# A minibinder against the KH-like domain of Der

The target was the KH-like domain of the GTPase Der from Bordetella pertussis.

Target sequence: AKLSTPRLTRELQAAVEQQPPPRKGIFRPKMRYAHQGGQNPPLIVIHGNALDAVPDSYRRYLETRFRNAFDLAGTPLRIEFKSSR

Starting binder sequence: MSEADAKYYINRAKEAFPEFDSETEVKVDEKYGLRVFILYLEKGRLKANIHMVKQLISIDLGDSIEYVEVEEGKLEENAEKFLETFNRMVEAYQ

Folding the sequences together gives this model.
């Protein structure tokens, strides 16, 4: 399946709507959009704010969502976060 | 989208919303081979953070975010969709 930026972003927002990332203290992680950052293995890069606060459990939730949405079962999948203002 | 396309969308936004203070930025992320064109628009407490990357325009007002997928070869249609979406978000902002 093609990991286009619009498709990845739609799945990301659906995932966030179903289960928002938990707050960490005063910080609320915000996920703006996603794009593919590499292949073999697939790398999904998520841009947003306060993403250092995202716990590993939420990362695994996103991995499951992306694997299911893009038919990547059995494929190593990496997620990286990039924070900005 | 190309830098020329992003500049077109930015200029259309500045023309349509002259009441906003504007600032632009281009971020080159060599790790991912990516150019992100950013338009910041501000009017009072309303602060819009608009990212233009690949085939996507993301419009973030803080408590809401919306997306416009841009289609190659449809510069005017893309711009109109972007401006209509931003206008609707601004009108809904309270």
């Amino acid at each position: 399946a093609k990991l286009s930026t619009p498709r990845l972003t739609r799945e990301l927002q659906a995932a966030v709507e179903q289960q928002p990332p938990p707050r960490k203290g005063i910080f609320r992680p915000k996920m703006r959009y996603a794009h593919q950052g590499g292949q073999n293995p697939p790398l999904i890069v998520i841009h947003g704010n306060a993403l250092d606060a995202v716990p590993d459990s939420y990362r695994r939730y996103l991995e499951t969502r992306f694997r299911n949405a893009f038919d990547l079962a059995g494929t190593p999948l990496r997620i990286e976060f990039k924070s900005s203002r | 989208m190309s830098e020329a396309d992003a500049k077109y969308y930015i200029n259309r936004a500045k023309e349509a919303f002259p009441e906003f203070d504007s600032e632009t930025e281009v971020k080159v992320d060599e790790k991912y081979g990516l150019r992100v064109f950013i338009l910041y628009l501000e009017k009072g407490r309303l602060k819009a953070n608009i990212h233009m990357v690949k085939q996507l325009i993301s419009i973030d007002l803080g408590d809401s975010i919306e997306y416009v997928e841009v289609e190659e070869g449809k510069l005017e249609e893309n711009a109109e969709k972007f401006l209509e979406t931003f206008n609707r978000m601004v009108e809904a902002y309270q």

Nothing was measured in an assay; all structures and effects on binding were model predictions.

## The loop at binder position 32 and nearby strands

Round 1 introduced Y32I/L34S/N49Y. Binder Y32 had rested against target H35, G37, L43 and V45 and hydrogen-bonded to target E80. L34 had touched target H35, and N49 had bonded to the backbone of target R85. What followed for predicted binding was severe impairment. No reliable pose emerged, so contacts could not explain the loss.

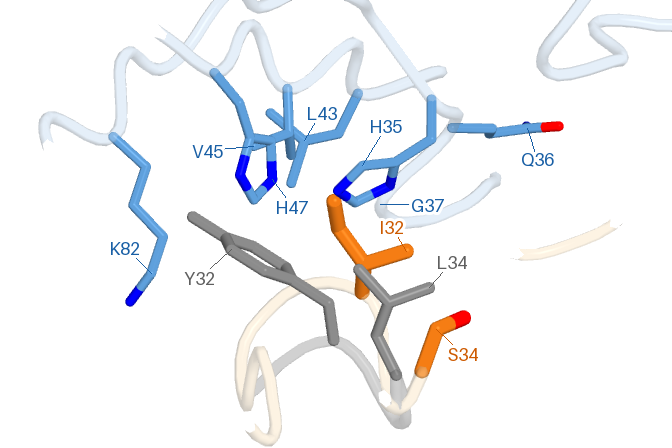
Y32I and L34S overlaid on the parent pose near target H35, L43 and V45, with old side chains gray, new ones orange and target residues blue. These views use one predicted model apiece and draw its polar contacts as dashes; only those that persist from model to model count as bonds in the text.

Round 2 tried D29N/V36A/E69D. Binder D29 had paired with target K82, V36 had grazed target Y33, and E69 had touched target P6 while salt-bridging target R10. The model made this a far looser partner. D69 kept its bridge without reaching the proline, N29 formed no bridge, and binder H51 lost its hydrogen bond to target Y33. Both acid charge and reach may have mattered.

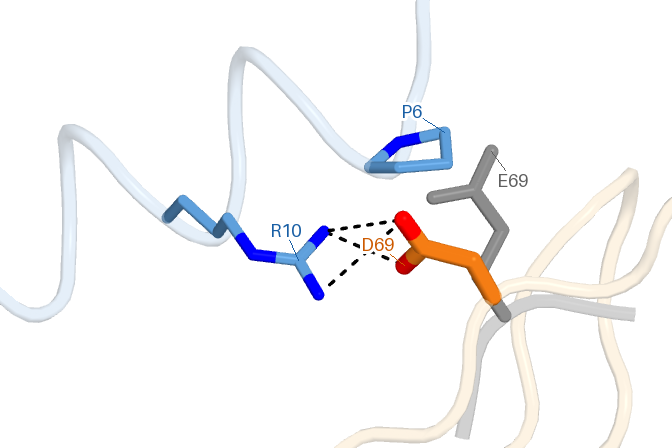
E69D beside target P6 and R10.

## The target helix and the basic patch at K30 and R32

Round 3 made the replacements K54I/S58D/Y67V. Binder K54 had touched target T5, and S58 had skimmed target Y33. Y67 had lain against target T9, Q13 and R32, hydrogen-bonding to Q13 and the R32 backbone. The variant gave a large loss in predicted affinity. Its placement was uncertain, though valine probably could not supply tyrosine's reach or hydrogen bonds.

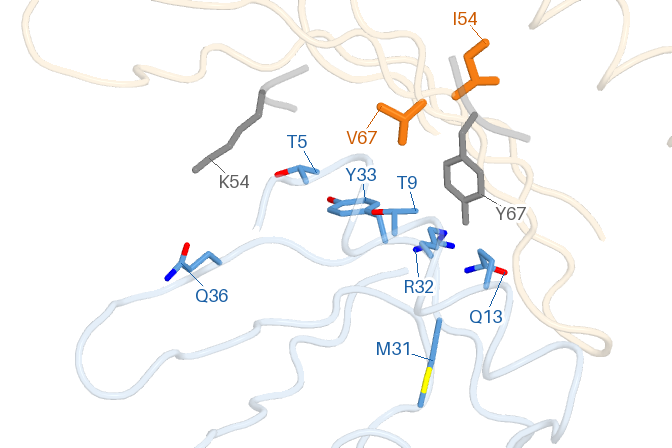
Y67V and K54I overlaid on the parent pose near target T5, T9, Q13 and R32.

Round 4 tested K31A/D60N. Binder K31 had formed a salt bridge with target E80, and D60 with target K30 and R32. Modelled binding was greatly impaired. There was no dependable pose to inspect, but removing complementary charges was a plausible cause.

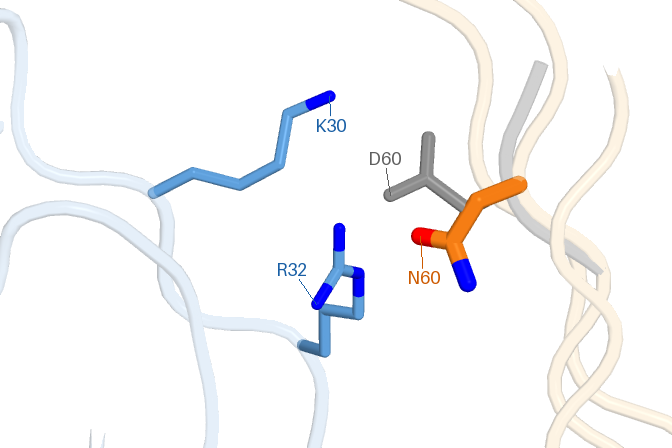
D60N overlaid on the parent pose beside target K30 and R32.

Round 5 applied K31Y/Y67L to the lysine that had paired with target E80 and the tyrosine spanning target T9, Q13 and R32. The target was predicted to find this a looser partner. Y31 made no lasting contact, while L67 lay against target T9, R10 and Q13 without hydrogen bonds. Nonpolar contact apparently did not make up for the missing polar interactions.

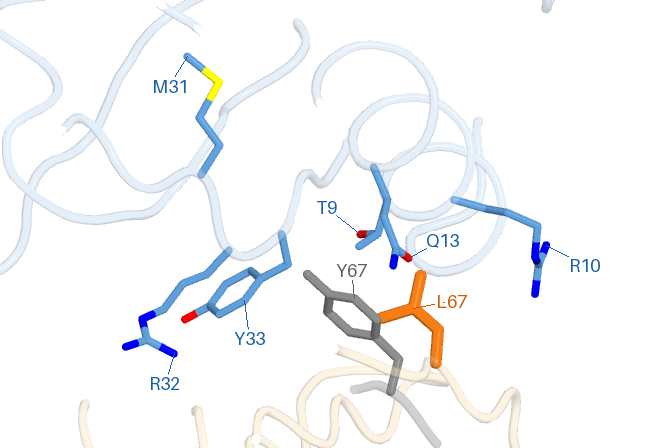
Y67L among target T9, R10, Q13 and R32.

Round 6 brought D29S/D60G, at the aspartates that had bridged to target K82 and to target K30 and R32, respectively. Predicted affinity fell sharply. S29 had no steady partner and G60 only brushed target R32, again suggesting that these basic target residues favored acids opposite them.

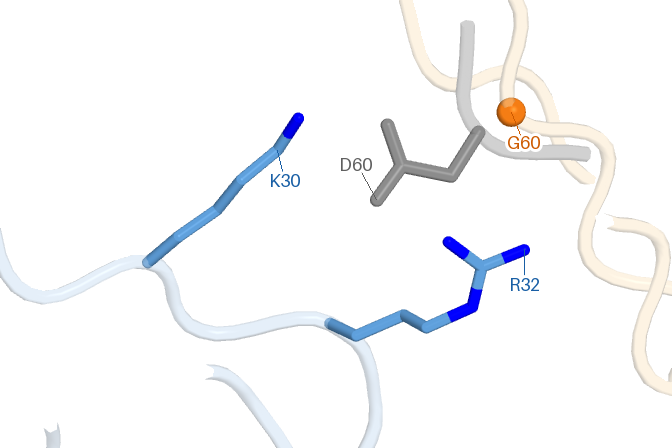
D60G beside target K30 and R32.

## The two ends of the target domain

Round 7 introduced D5N/N49Q/K54G, still on the starting sequence. Binder D5 had made no stable contact, N49 had bonded to the backbone of target R85, and K54 had touched target T5. What followed for predicted binding was enhancement, and this became the parent sequence. Q49 kept the backbone bond and G54 scarcely reached the threonine. Binder K31 lost its salt bridge, and Y32 exchanged target H35 and V45 for G38. These contacts did not explain the gain.

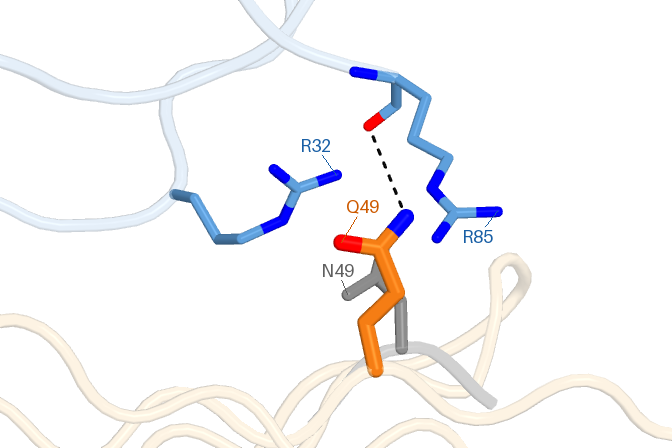
N49Q near target R32 and R85.

Round 8 tried L34M/L56F/Y67W. Binder L34 had met target H35, L56 had nestled against target T5, P6 and T9, and Y67 had spanned target T9, Q13 and R32. The result was a much looser predicted partner. No pose could be trusted, but the bulkier rings may have crowded the target helix.

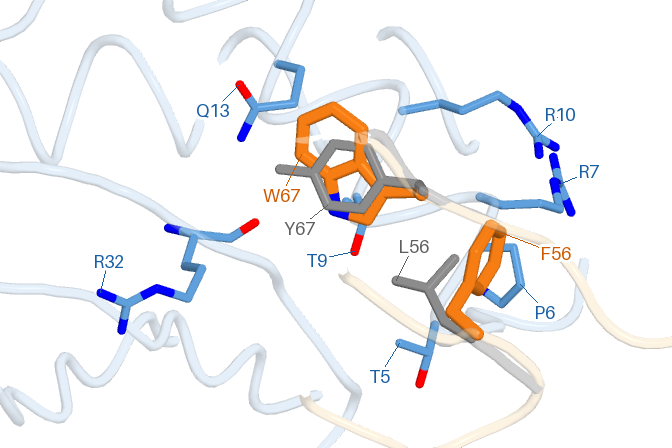
Y67W and L56F overlaid on the parent pose near target T5, P6, T9, Q13 and R32.

## The target sheet around L43 and V45

Round 9 tested Y32I/N87Q. Binder Y32 had been touching target G37, G38 and L43, while helical N87 had no steady contact. The variant gave a predicted affinity gain and became the parent sequence. I32 settled against target L43, V45 and K82, and binder L34 gained target H47. Isoleucine plausibly suited this aliphatic patch, so Y32I alone could not safely be blamed for round 1.

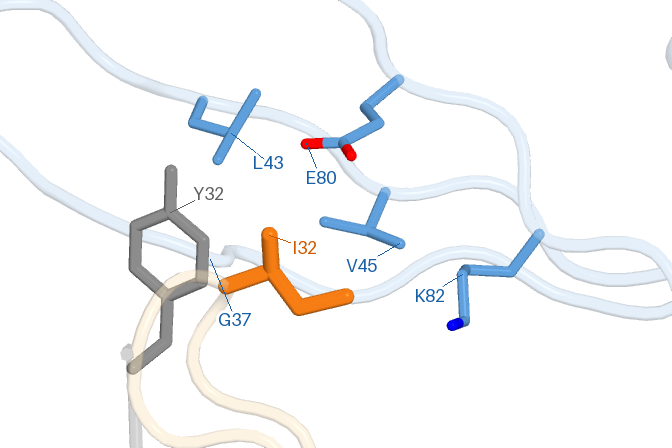
Y32I near target L43, V45 and K82, with the old binder overlaid on the new pose.

Round 10 made the replacements S22A/I32Y/G62M. Binder S22 had lacked a regular partner, I32 had touched target L43, V45 and K82, and the G62 backbone had bonded to target K30. Computed binding was impaired. M62 preserved that bond, Y32 met only target G37 and L43, and L34 lost target H47. Poorer packing on the sheet may have contributed.

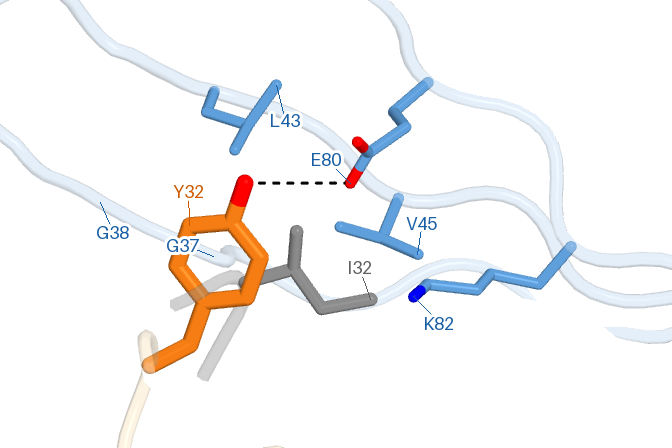
I32Y near target G37, L43, V45 and K82.

Round 11 combined I32Y/Q49E/F82L. Binder I32 had occupied the same patch, Q49 had touched and bonded to target R85, and helical F82 had no stable contact. The model judged this a looser partner. Y32 bonded to target E80, but E49 left R85 and merely grazed target R32, and binder Y40 also lost R85. Releasing the end of the target chain was a possible cause.

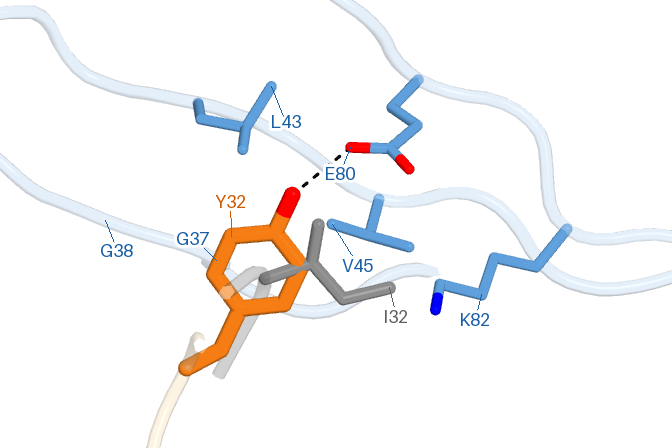
I32Y near target G37, L43, V45 and E80.

## Around target Y33 and T5

Round 12 introduced L34I/H51R/S58G. Binder L34 had touched target H35 and H47, H51 had leaned on and hydrogen-bonded to target Y33, and S58 had skimmed that ring. Predicted affinity dropped. The binder took a different pose, with R51 bonding to target Q18 and Q19 and touching P20. The original strand residues probably helped set its position.

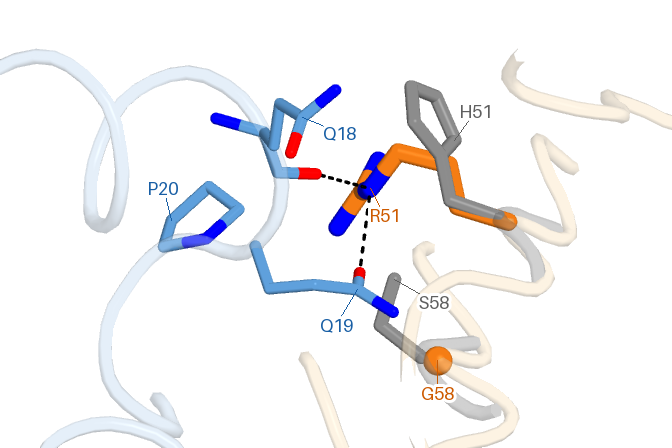
H51R and S58G near target Q18, Q19 and P20, with the old binder overlaid on the new pose.

Round 13 tried I32Y/G54N/S58A. Binder I32 had contacted target L43, V45 and K82, while G54 and S58 had only brushed target T5 and Y33, respectively. Predicted binding was enhanced, giving a new parent sequence. N54 touched and hydrogen-bonded to target T5. Y32 lay against target H35, G37 and V45 and bonded to E80, and the salt bridges of binder D29 and K31 returned. Since I32Y had also appeared in losing variants, its companions probably mattered, perhaps through the new bond to threonine.

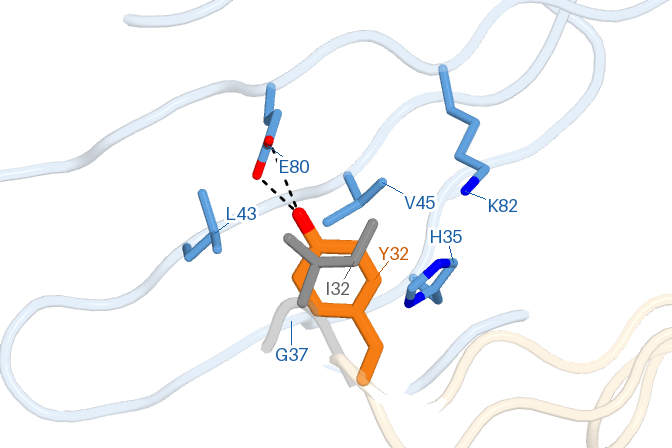
I32Y among target H35, G37, V45 and E80.

Round 14 tested Q49E/N54E/G62A. Binder Q49 had bonded to the backbone of target R85, N54 to target T5, and the G62 backbone to target K30. The target was expected to find this a looser partner. E54 kept its bond and E49 salt-bridged target R32, but the bonds to R85 and K30 disappeared. The new bridge apparently did not compensate.

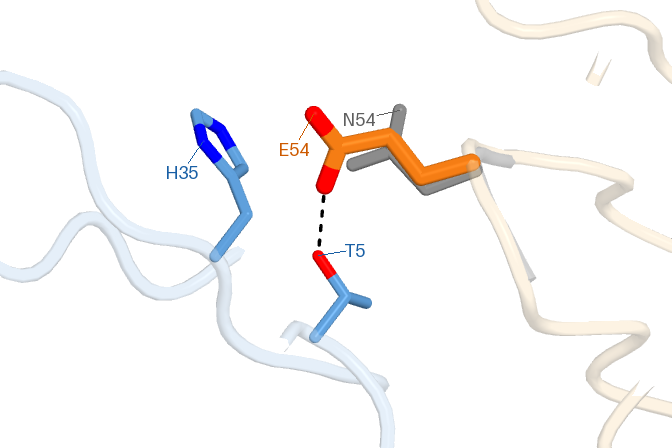
N54E near target T5 and H35.

## Binder strands and the loop facing target E80

Round 15 applied G33N/F82L to binder positions in the second strand and second helix, neither of which had steadily touched the target. The variant gained predicted affinity and became the parent sequence. Neither new residue made a lasting contact, although binder A58 now rested against target Y33. An indirect effect on the binder's shape was possible, but the cause remained unclear.

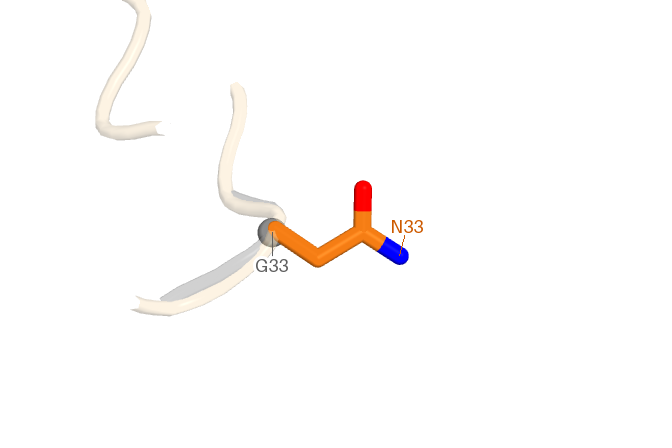
G33N, with no target residue close enough to be drawn.

Round 16 brought Y40F/Q49E/Y67N. Binder Y40 had touched target R85, Q49 had bonded to target R32 and the R85 backbone, and Y67 had spanned target T9, Q13 and R32. What followed for modelled binding was impairment. F40 lost contact, E49 again bridged to target R32, and N67 hardly reached the tyrosine's former partners. Losing the tyrosine contacts, the backbone bond or both could have been responsible.

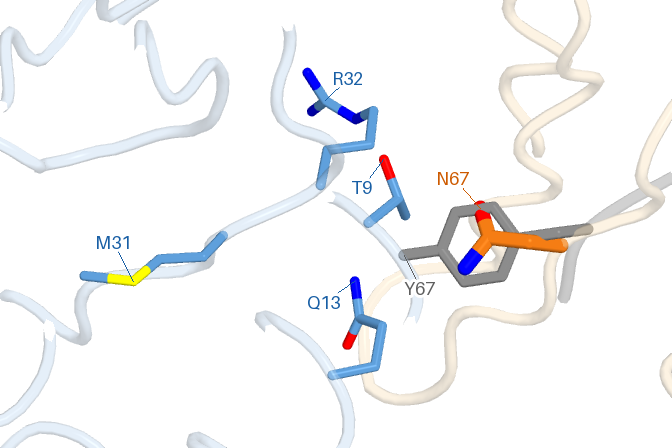
Y67N near target T9, Q13 and R32.

Round 17 introduced K31L/Y32F. Both binder residues had engaged target E80, and Y32 had also covered target H35, G37 and V45. The model returned a far looser partner. The pose shifted, L31 had no stable contact, F32 kept only target G37, and binder D29 lost its bridge. Removing the charge and hydroxyl together probably left the loop without its polar anchor.

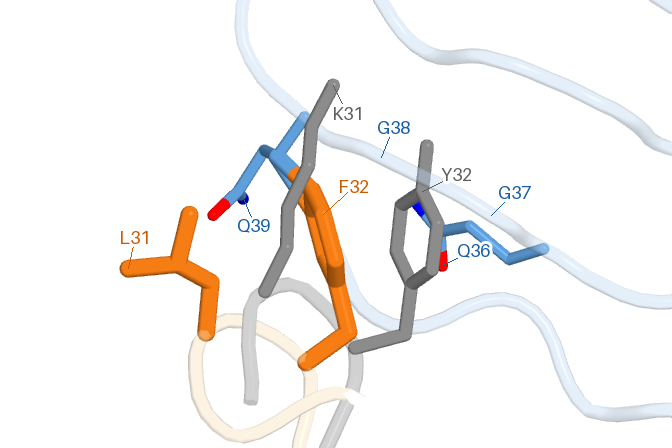
Y32F and K31L near target Q36, G37, G38 and Q39, with the old binder overlaid on the new pose.

Round 18 tried L34F/Y40N/N54I. Binder L34 had touched target H35, Y40 had met target R85, and N54 had bonded to target T5. The variant showed a predicted affinity loss. F34 reached target H35 and H47, but N40 lost contact, I54 lacked the hydrogen bond, and binder Q49 lost its bond to target R85. These losses seemed to outweigh the added aromatic packing.

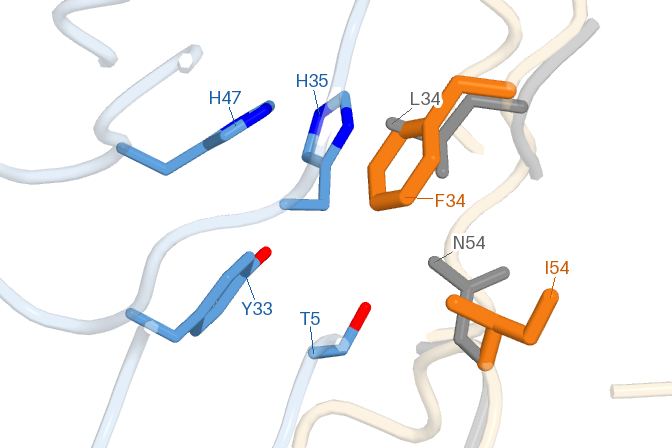
L34F and N54I near target T5, Y33, H35 and H47.

## The whole interface

The best design came from round 15 and was predicted to bind far better than the start. It carried D5N/G33N/N49Q/K54N/S58A/F82L/N87Q.

Final binder sequence: MSEANAKYYINRAKEAFPEFDSETEVKVDEKYNLRVFILYLEKGRLKAQIHMVNQLIAIDLGDSIEYVEVEEGKLEENAEKLLETFQRMVEAYQ

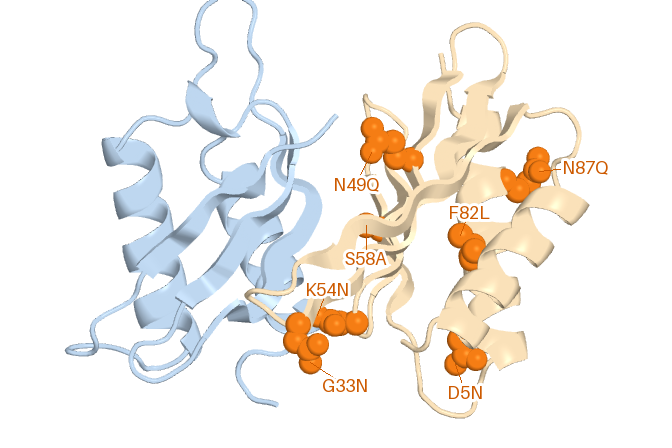
The final complex, with the target pale blue, the binder pale orange and side chains that differ from the start as orange spheres.

Replacements always came in groups, so preferences at single positions remained inferences. Along the target helix, the predictions favored binder Y67 for its ring and hydrogen-bonding hydroxyl, a medium-sized hydrophobe at 56, and a hydrogen-bonding residue such as asparagine at 54. They also favored complementary charges: binder D60 opposite target K30 and R32, E69 opposite target R10, D29 opposite target K82, and K31 opposite target E80, although the last two bridges came and went among improving designs.

On the sheet, the favored design surrounded target Y33 with binder H51, V53 and a small A58, placed L34 on target H35, and held target R85 with Y40 and a neutral Q49. Binder position 32 accepted tyrosine or isoleucine, depending on the accompanying replacements. The predictions disfavored combinations that neutralized D29 or D60, replaced Y67, put glutamate at 49, exchanged the loop glycine at 62, or stripped the polar groups from both 31 and 32.